Sequence changes in a nanobody designed against a Jiangella protein

The target is the peptidoglycan binding-like domain-containing protein from Jiangella.

Target sequence: MPEAVVVEVVPYPGPDVFGAGKVNDYVLLIGSALVLRGKKYRDLYKEGPSRSWSSTDQAAVKAFQEDQGWKGADADGIPGKQTWERLGLG

Starting nanobody, numbered sequentially along the chain: QVQLQESGGGLVQAGGSLRLSCTTSGFTSDLDIISWFRQAPGEEREFVGAILVLVGITDYADSVKGRFTISRDNAKNTFYLQMNSLKTEDTAVYYCARRRLSAPVDEYDVWGQGTQVTVSS

Co-folded model of the target and the binder:
């Protein structure tokens, strides 16, 4: 096949790939999706999204969760399956 | 390596619609952004919109939001720019370009040759 495998949906990978100390392509993907979801989130990523989880990722995810109407533990800045799906990833 | 080629440009009356195509050749990574840009004579190149290839998430410049839509062919060789409610100020050469997701957000490394869109009043 002349094209690399392309997946239109990326299943939620579970919570273990996110958070302090995590370095992986899922962190890069969620930051990249947030950059495309609007200026509010894009402006938090001043140096662009990264494979390394930082407080920037947590702040952007939390802002997105709050904009979906979620509160407390449901808006803690760690992406769950619903966050993943609402971003258009899963 | 990836090569991009735009097509579908032409002359259209204001209020009309036009669909541009960006045909890819070579391997395309799932970790790519495909974007459309435009440039009118004597002006700087202007961002129009982008698609995150892997999952299809899109973003648009305010000047085209609600009128332009980026999509892709299920065969994954072609990206489209559907342009509706065209205005004379949309007249420009339109380019598609590729940025790798890991690259800085303003660094596009593959560009098409461009296709002319002319919107008459």

All structures and binding outcomes described here are computed predictions, not measurements.

1. Leu52Val shortens a CDR2 side chain that rests against target Leu36. The predicted complex is less stable than that of the parent, here the starting design, and the mutant cannot be placed reliably on the target. Valine may lack the reach that leucine provides.

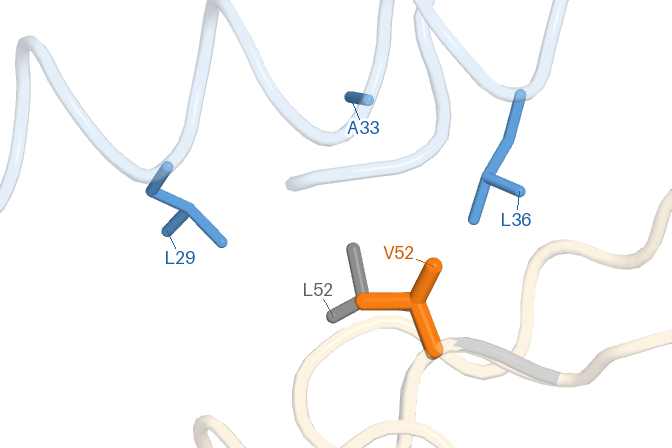
Leu52Val overlaid on the parent's pose, with the old side chain gray, the new one orange and target Leu29, Ala33 and Leu36 blue. These views use one predicted model apiece and draw its polar contacts as dashes; the description keeps to bonds found in a majority of the models.

2. Val53Gly removes a CDR2 side chain that only grazes target Val6. With this change, predicted binding goes down, and no dependable pose emerges. Since little direct contact is at stake, glycine may act by loosening the loop.

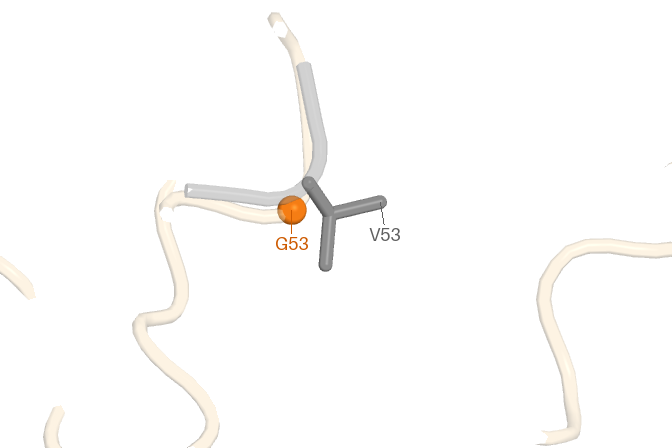
Val53Gly, with no target residue near enough to show.

3. Asp30Met replaces an acidic CDR1 residue that has no consistent contact with the target. The mutant is predicted to bind less tightly than the parent. Its placement is uncertain, so contacts offer no explanation.

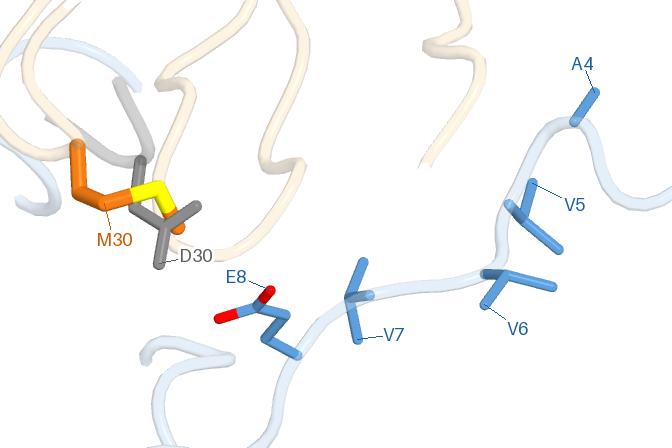
Asp30Met beside target Ala4 through Glu8.

4. Asp30Leu puts a branched hydrophobic side chain in place of the same unengaged aspartate. The modelled consequence is that binding worsens, again without a well-defined pose. Both hydrophobic replacements fare worse, which may reflect a preference for a polar residue here, and Asp30 stays.

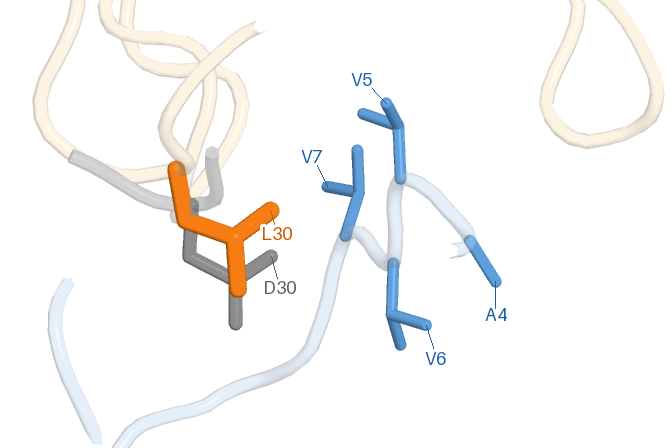
Asp30Leu beside target Ala4 through Val7.

5. Arg100Pro/Ala103Gly alters two CDR3 residues, neither in regular contact with the target. In the prediction, this mutant looks like a large improvement, and it becomes the parent. Pro100 still has no steady partner, while Gly103 forms a backbone-to-backbone hydrogen bond with target Pro49. Elsewhere, target Glu8 gains packing from binder Leu54 and a salt bridge from binder Lys76. Proline may stiffen CDR3 while glycine lets it approach the target loop, but their contributions cannot be separated.

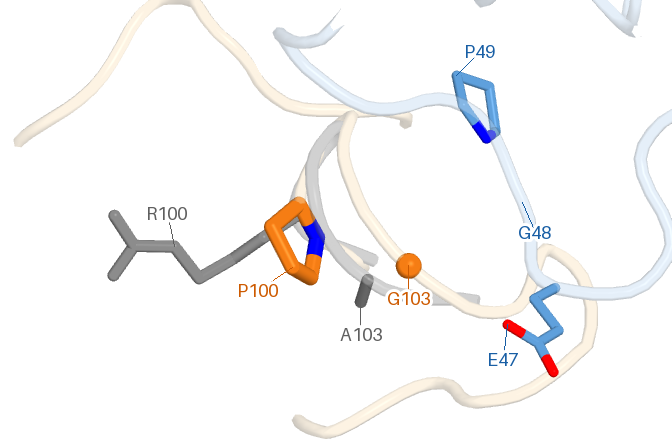
Arg100Pro/Ala103Gly near target Glu47, Gly48 and Pro49, with the earlier binder overlaid on the new pose.

6. Gly103Leu adds a bulky side chain where the binder backbone bonds to target Pro49. Following this change, the modelled complex is far less stable, and its geometry is unresolved. Leucine probably crowds the close approach of the two backbones or disfavors a conformation open to glycine.

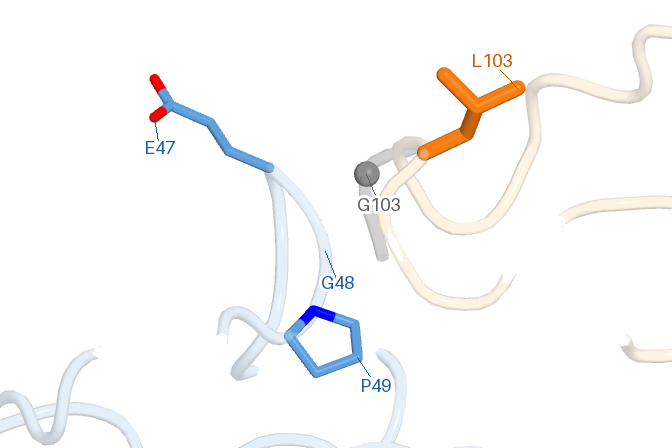
Gly103Leu beside target Glu47, Gly48 and Pro49.

7. Val105Pro changes a CDR3 residue lying against target Val35 and Arg42. Predicted binding falls sharply. Pro105 keeps the contact with target Arg42 but not Val35. The salt bridge from binder Asp59 to target Arg42 also disappears, as does the hydrogen bond from binder Gly103 to target Pro49. Proline's constrained backbone plausibly displaces the loop and disturbs neighboring contacts.

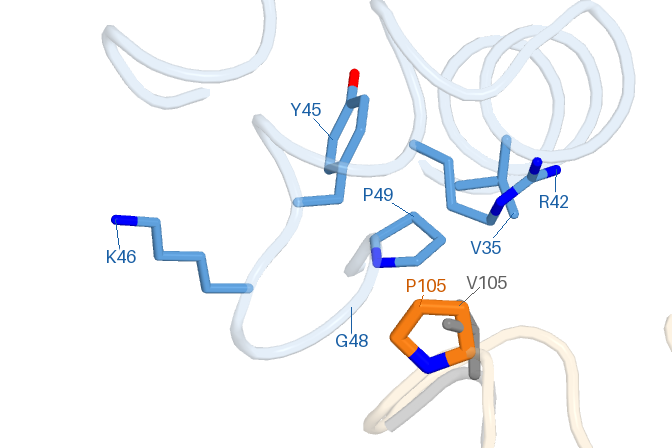
Val105Pro with nearby target residues, including Val35, Arg42 and Pro49.

8. Leu101Ala trims a CDR3 side chain that contacts the helical target residues Leu28 and Ser32. The mutant is expected to bind more tightly than the parent and is carried forward. Ala101 still touches target Leu28, and binder Ser102 now does too. A smaller side chain may let the loop settle more comfortably against the helix.

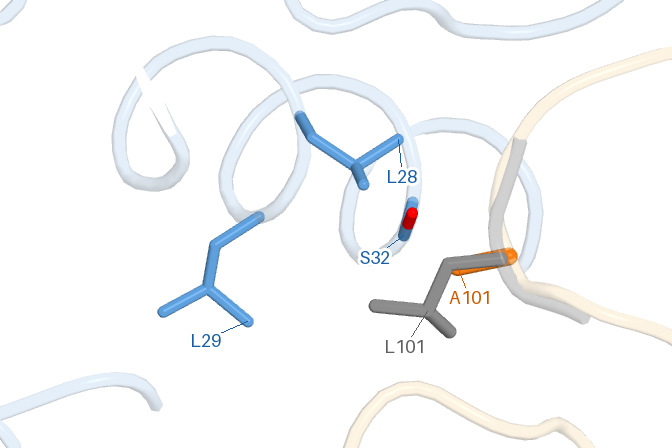
Leu101Ala beside target Leu28, Leu29 and Ser32.

9. Leu54Phe enlarges a CDR2 residue that touches target Glu8, Val10 and Leu29 and shares a backbone hydrogen bond with that glutamate. As a result, computed binding worsens greatly. Phe54 retains these interactions except the one with target Leu29, which binder Val55 picks up. So modest a rearrangement does not explain the size of the loss, although a flat, rigid ring may fit less well than leucine.

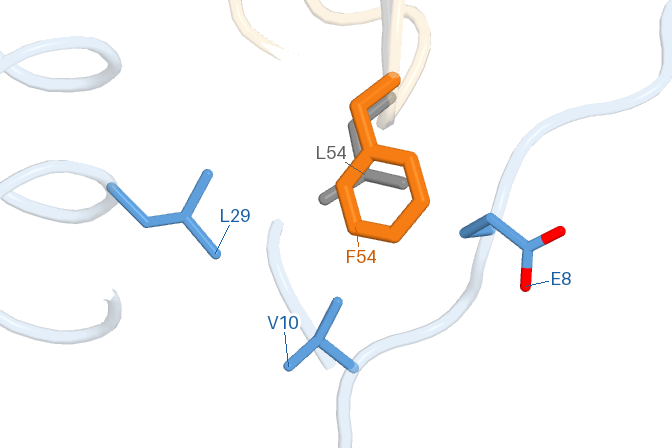
Leu54Phe beside target Glu8, Val10 and Leu29.

10. Pro104Thr replaces a CDR3 proline that lightly brushes target Glu47 and Gly48. As modelled, the mutant looks like a large step backward, even though Thr104 gains a backbone hydrogen bond with target Glu47. The contacts do not account for this. Proline may be valuable mainly for holding the loop's shape.

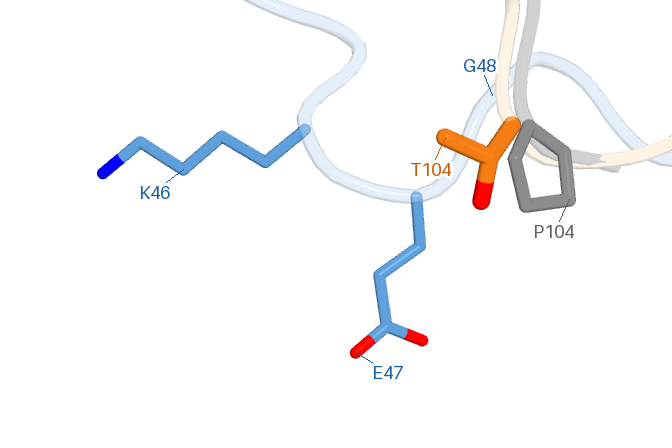
Pro104Thr beside target Lys46, Glu47 and Gly48.

11. Asp32Thr removes a negative charge from a CDR1 position with no persistent target contact. After this change, the predicted complex is more stable, and the mutant becomes the parent. Thr32 has no persistent contact either, so the benefit is presumably indirect, perhaps through loop conformation or overall charge.

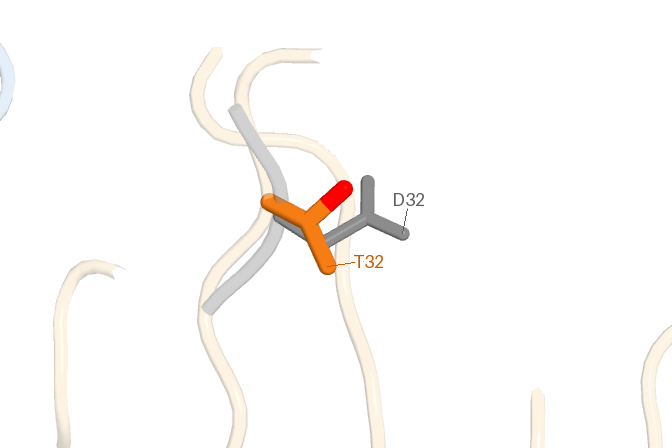
Asp32Thr, with no target residue close enough to appear.

12. Leu54Arg/Val55Glu introduces two charges into CDR2. In the parent, Leu54 touches target Glu8 and Val10 and bonds to the former's backbone, while Val55 meets target Leu89. With both changes made, predicted binding drops steeply. Arg54 keeps the backbone bond and forms a salt bridge with target Glu8, but loses leucine's packing. Glu55 lies against target Leu29 instead of Leu89, and binder Ile57 leaves target Gly88. The ion pair apparently cannot repay the lost hydrophobic contact, though neither change is tested alone.

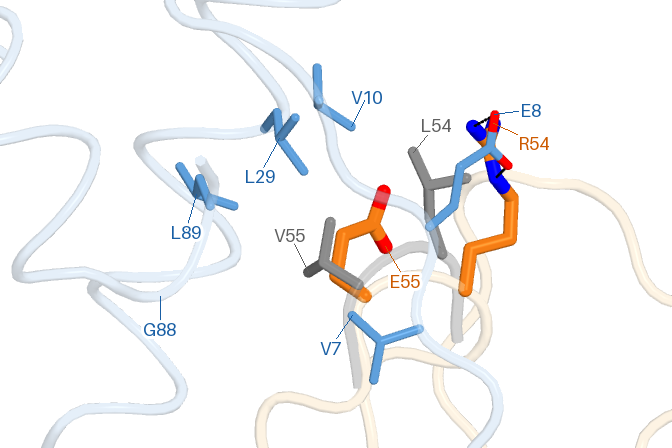
Leu54Arg/Val55Glu with surrounding target residues, including Glu8, Val10, Leu29 and Leu89.

13. Gly56Leu adds a side chain to a CDR2 position in marginal contact with target Val7. This mutant is computed to bind less tightly than the parent. Leu56 does pack against target Val7, but the backbone hydrogen bond between binder Leu54 and target Glu8 is lost. Glycine may permit the turn that aligns this bond.

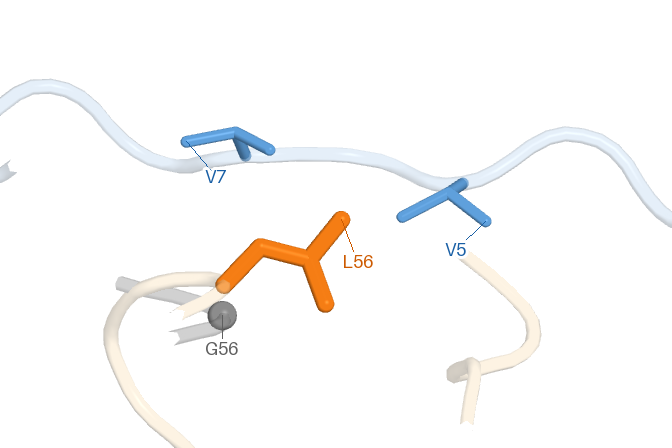
Gly56Leu beside target Val5 and Val7.

14. Arg99Ile/Gly103Arg changes two CDR3 residues, the first skimming target Val35 and the second bonded to the backbone of target Pro49. Their joint effect is that predicted binding worsens markedly. Ile99 scarcely reaches target Pro49. Arg103 loses the backbone bond, lies along target Glu47, Gly48 and Ser50, and forms a salt bridge with that glutamate. Binder Leu52 gains contact with target Leu36, but binder Ala101 and Ser102 release target Leu28. The pair of changes probably shifts CDR3 away from the helix.

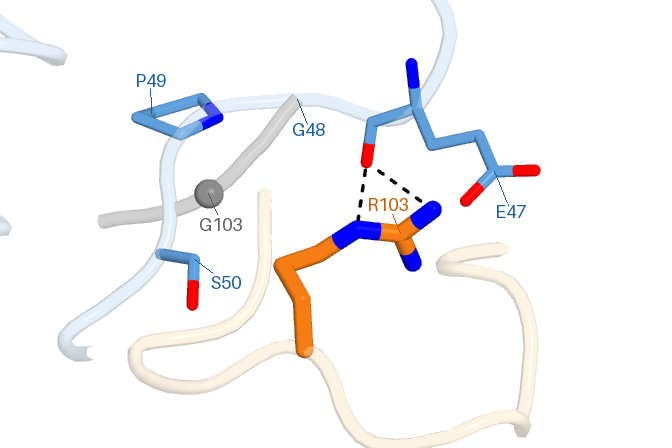
Gly103Arg near target Glu47 through Ser50, with the parent overlaid on the mutant's pose.

15. Ile57Arg/Gly103Asn replaces the CDR2 isoleucine nestled among target Ala33, Leu36, Gly88 and Leu89, along with the glycine bonded to target Pro49. The prediction points to a major setback and yields no trustworthy pose. A charge in a nonpolar site, a side chain at a tight backbone approach, or both could be responsible.

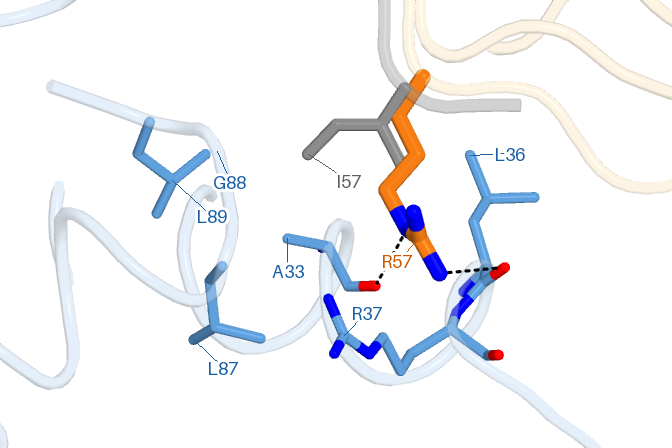
Ile57Arg with nearby target residues, including Ala33, Leu36, Gly88 and Leu89.

16. Ile57Tyr changes only that isoleucine, which links target Ala33 and Leu36 in the helix with Gly88 and Leu89 in a loop. The resulting complex is predicted to be much less stable. Tyr57 keeps the helix contacts and hydrogen-bonds to target Arg37, but loses the loop. Binder Ile33 and Val55 gain contact with target Leu36 and Leu29, respectively. However, binder Leu54 disengages from target Glu8, and binder Asp59 loses its salt bridge to target Arg42. The larger ring seems to push CDR2 out of position.

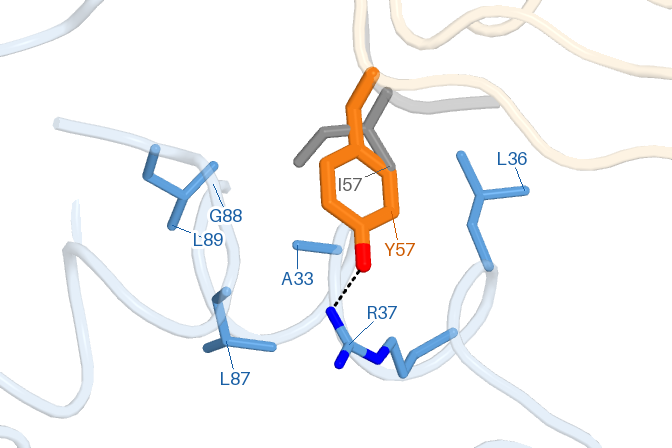
Ile57Tyr with nearby target residues, including Ala33, Leu36, Arg37 and Leu89.

17. Leu54His substitutes a polar ring for the leucine that rests on target Glu8 and Val10 and bonds to the glutamate's backbone. With histidine here, expected binding goes down. The backbone bond survives, but the packing is gone, and binder Ala101 loses target Leu28. As with phenylalanine and arginine, the bond alone appears insufficient without a well-fitting aliphatic side chain.

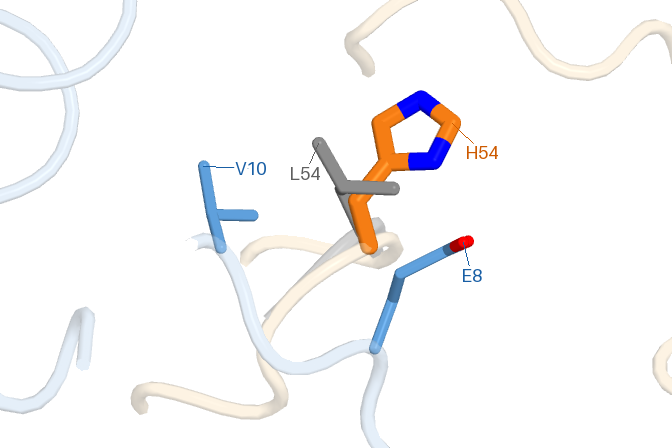
Leu54His beside target Glu8 and Val10.

18. Gly103Ala/Glu107Asp restores alanine at the position bonded to target Pro49 and shortens a CDR3 glutamate with no regular target partner. The mutant is predicted to bind less tightly than the parent. Ala103 only brushes target Glu47, Gly48 and Pro49, without the hydrogen bond, and Asp107 remains unengaged. Binder Ile33 gains target Leu36, while binder Ala101 loses target Leu28. Even a methyl group may hinder the backbone approach, although an effect of Asp107 cannot be excluded.

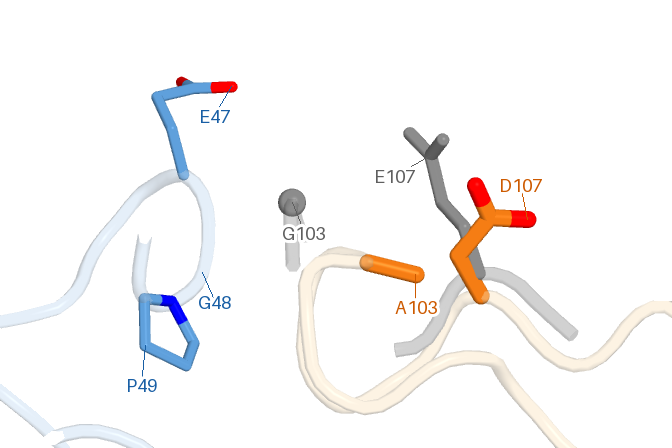
Gly103Ala/Glu107Asp with target Glu47, Gly48 and Pro49.

19. Ala50Trp/Asp59Val alters two CDR2 residues. Ala50 hardly meets target Leu36, whereas Asp59 packs against it and forms a salt bridge with target Arg42. The computed consequence is that binding worsens severely, with no reliable placement on the target. Valine cannot make the salt bridge and tryptophan may crowd the helix, but their separate costs are unknown.

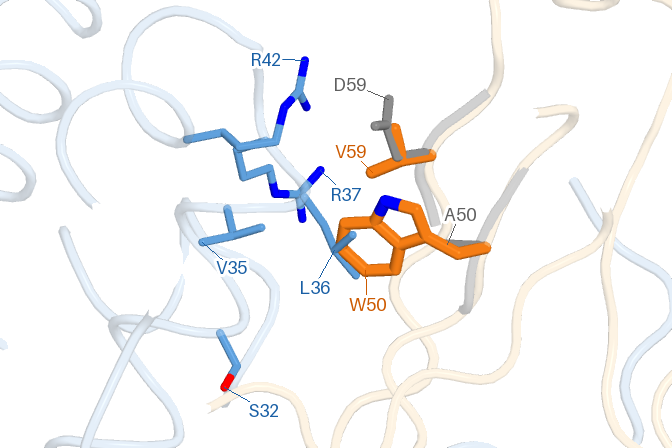
Ala50Trp/Asp59Val overlaid on the parent's pose, near target Ser32, Val35, Leu36, Arg37 and Arg42.

The best design overall is mutant 11, which carries Asp32Thr/Arg100Pro/Leu101Ala/Ala103Gly. It is predicted to bind far better than the starting nanobody, and its interface is modelled with confidence.

Final sequence: QVQLQESGGGLVQAGGSLRLSCTTSGFTSDLTIISWFRQAPGEEREFVGAILVLVGITDYADSVKGRFTISRDNAKNTFYLQMNSLKTEDTAVYYCARRPASGPVDEYDVWGQGTQVTVSS

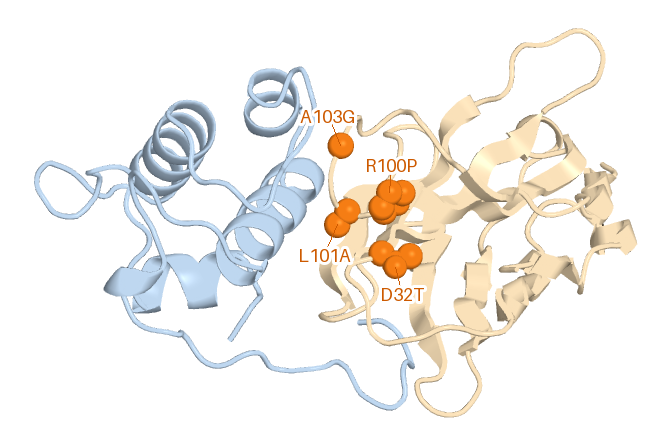
The final complex, with the target pale blue, the binder pale orange and side chains that differ from the start as orange spheres.

Against this target, the predictions favor closely fitted aliphatic side chains supported by backbone hydrogen bonds. In CDR2, Ile57 spans target Ala33, Leu36, Gly88 and Leu89, while binder Leu54 covers target Glu8 and Val10 and bonds to the Glu8 backbone. Binder Val55 meets target Leu89, and binder Leu52, preferred over valine, ends up against target Ser32. Binder Asp59 supplies an acidic partner for target Arg42. Binder Leu31 and Asn74 also touch target Leu28 and Val6, respectively, but their preferences are untested.

In CDR3, the predictions favor small residues, Ala101 and Ser102, against target Leu28, glycine at 103 for the backbone bond to target Pro49, and valine at 105 against target Val35 and Arg42. Binder positions with little direct contact also matter: Asp30, Thr32, Val53, Gly56 and Pro104 are each preferred to the alternatives tried, while Pro100 is carried without a separate test.

The predictions disfavor aromatic rings at binder positions 54 and 57, proline at 105, and the mutants that put charges into the hydrophobic part of CDR2 or a side chain at 103. A new salt bridge or hydrogen bond is not expected to help when it comes at the expense of existing packing or loop shape.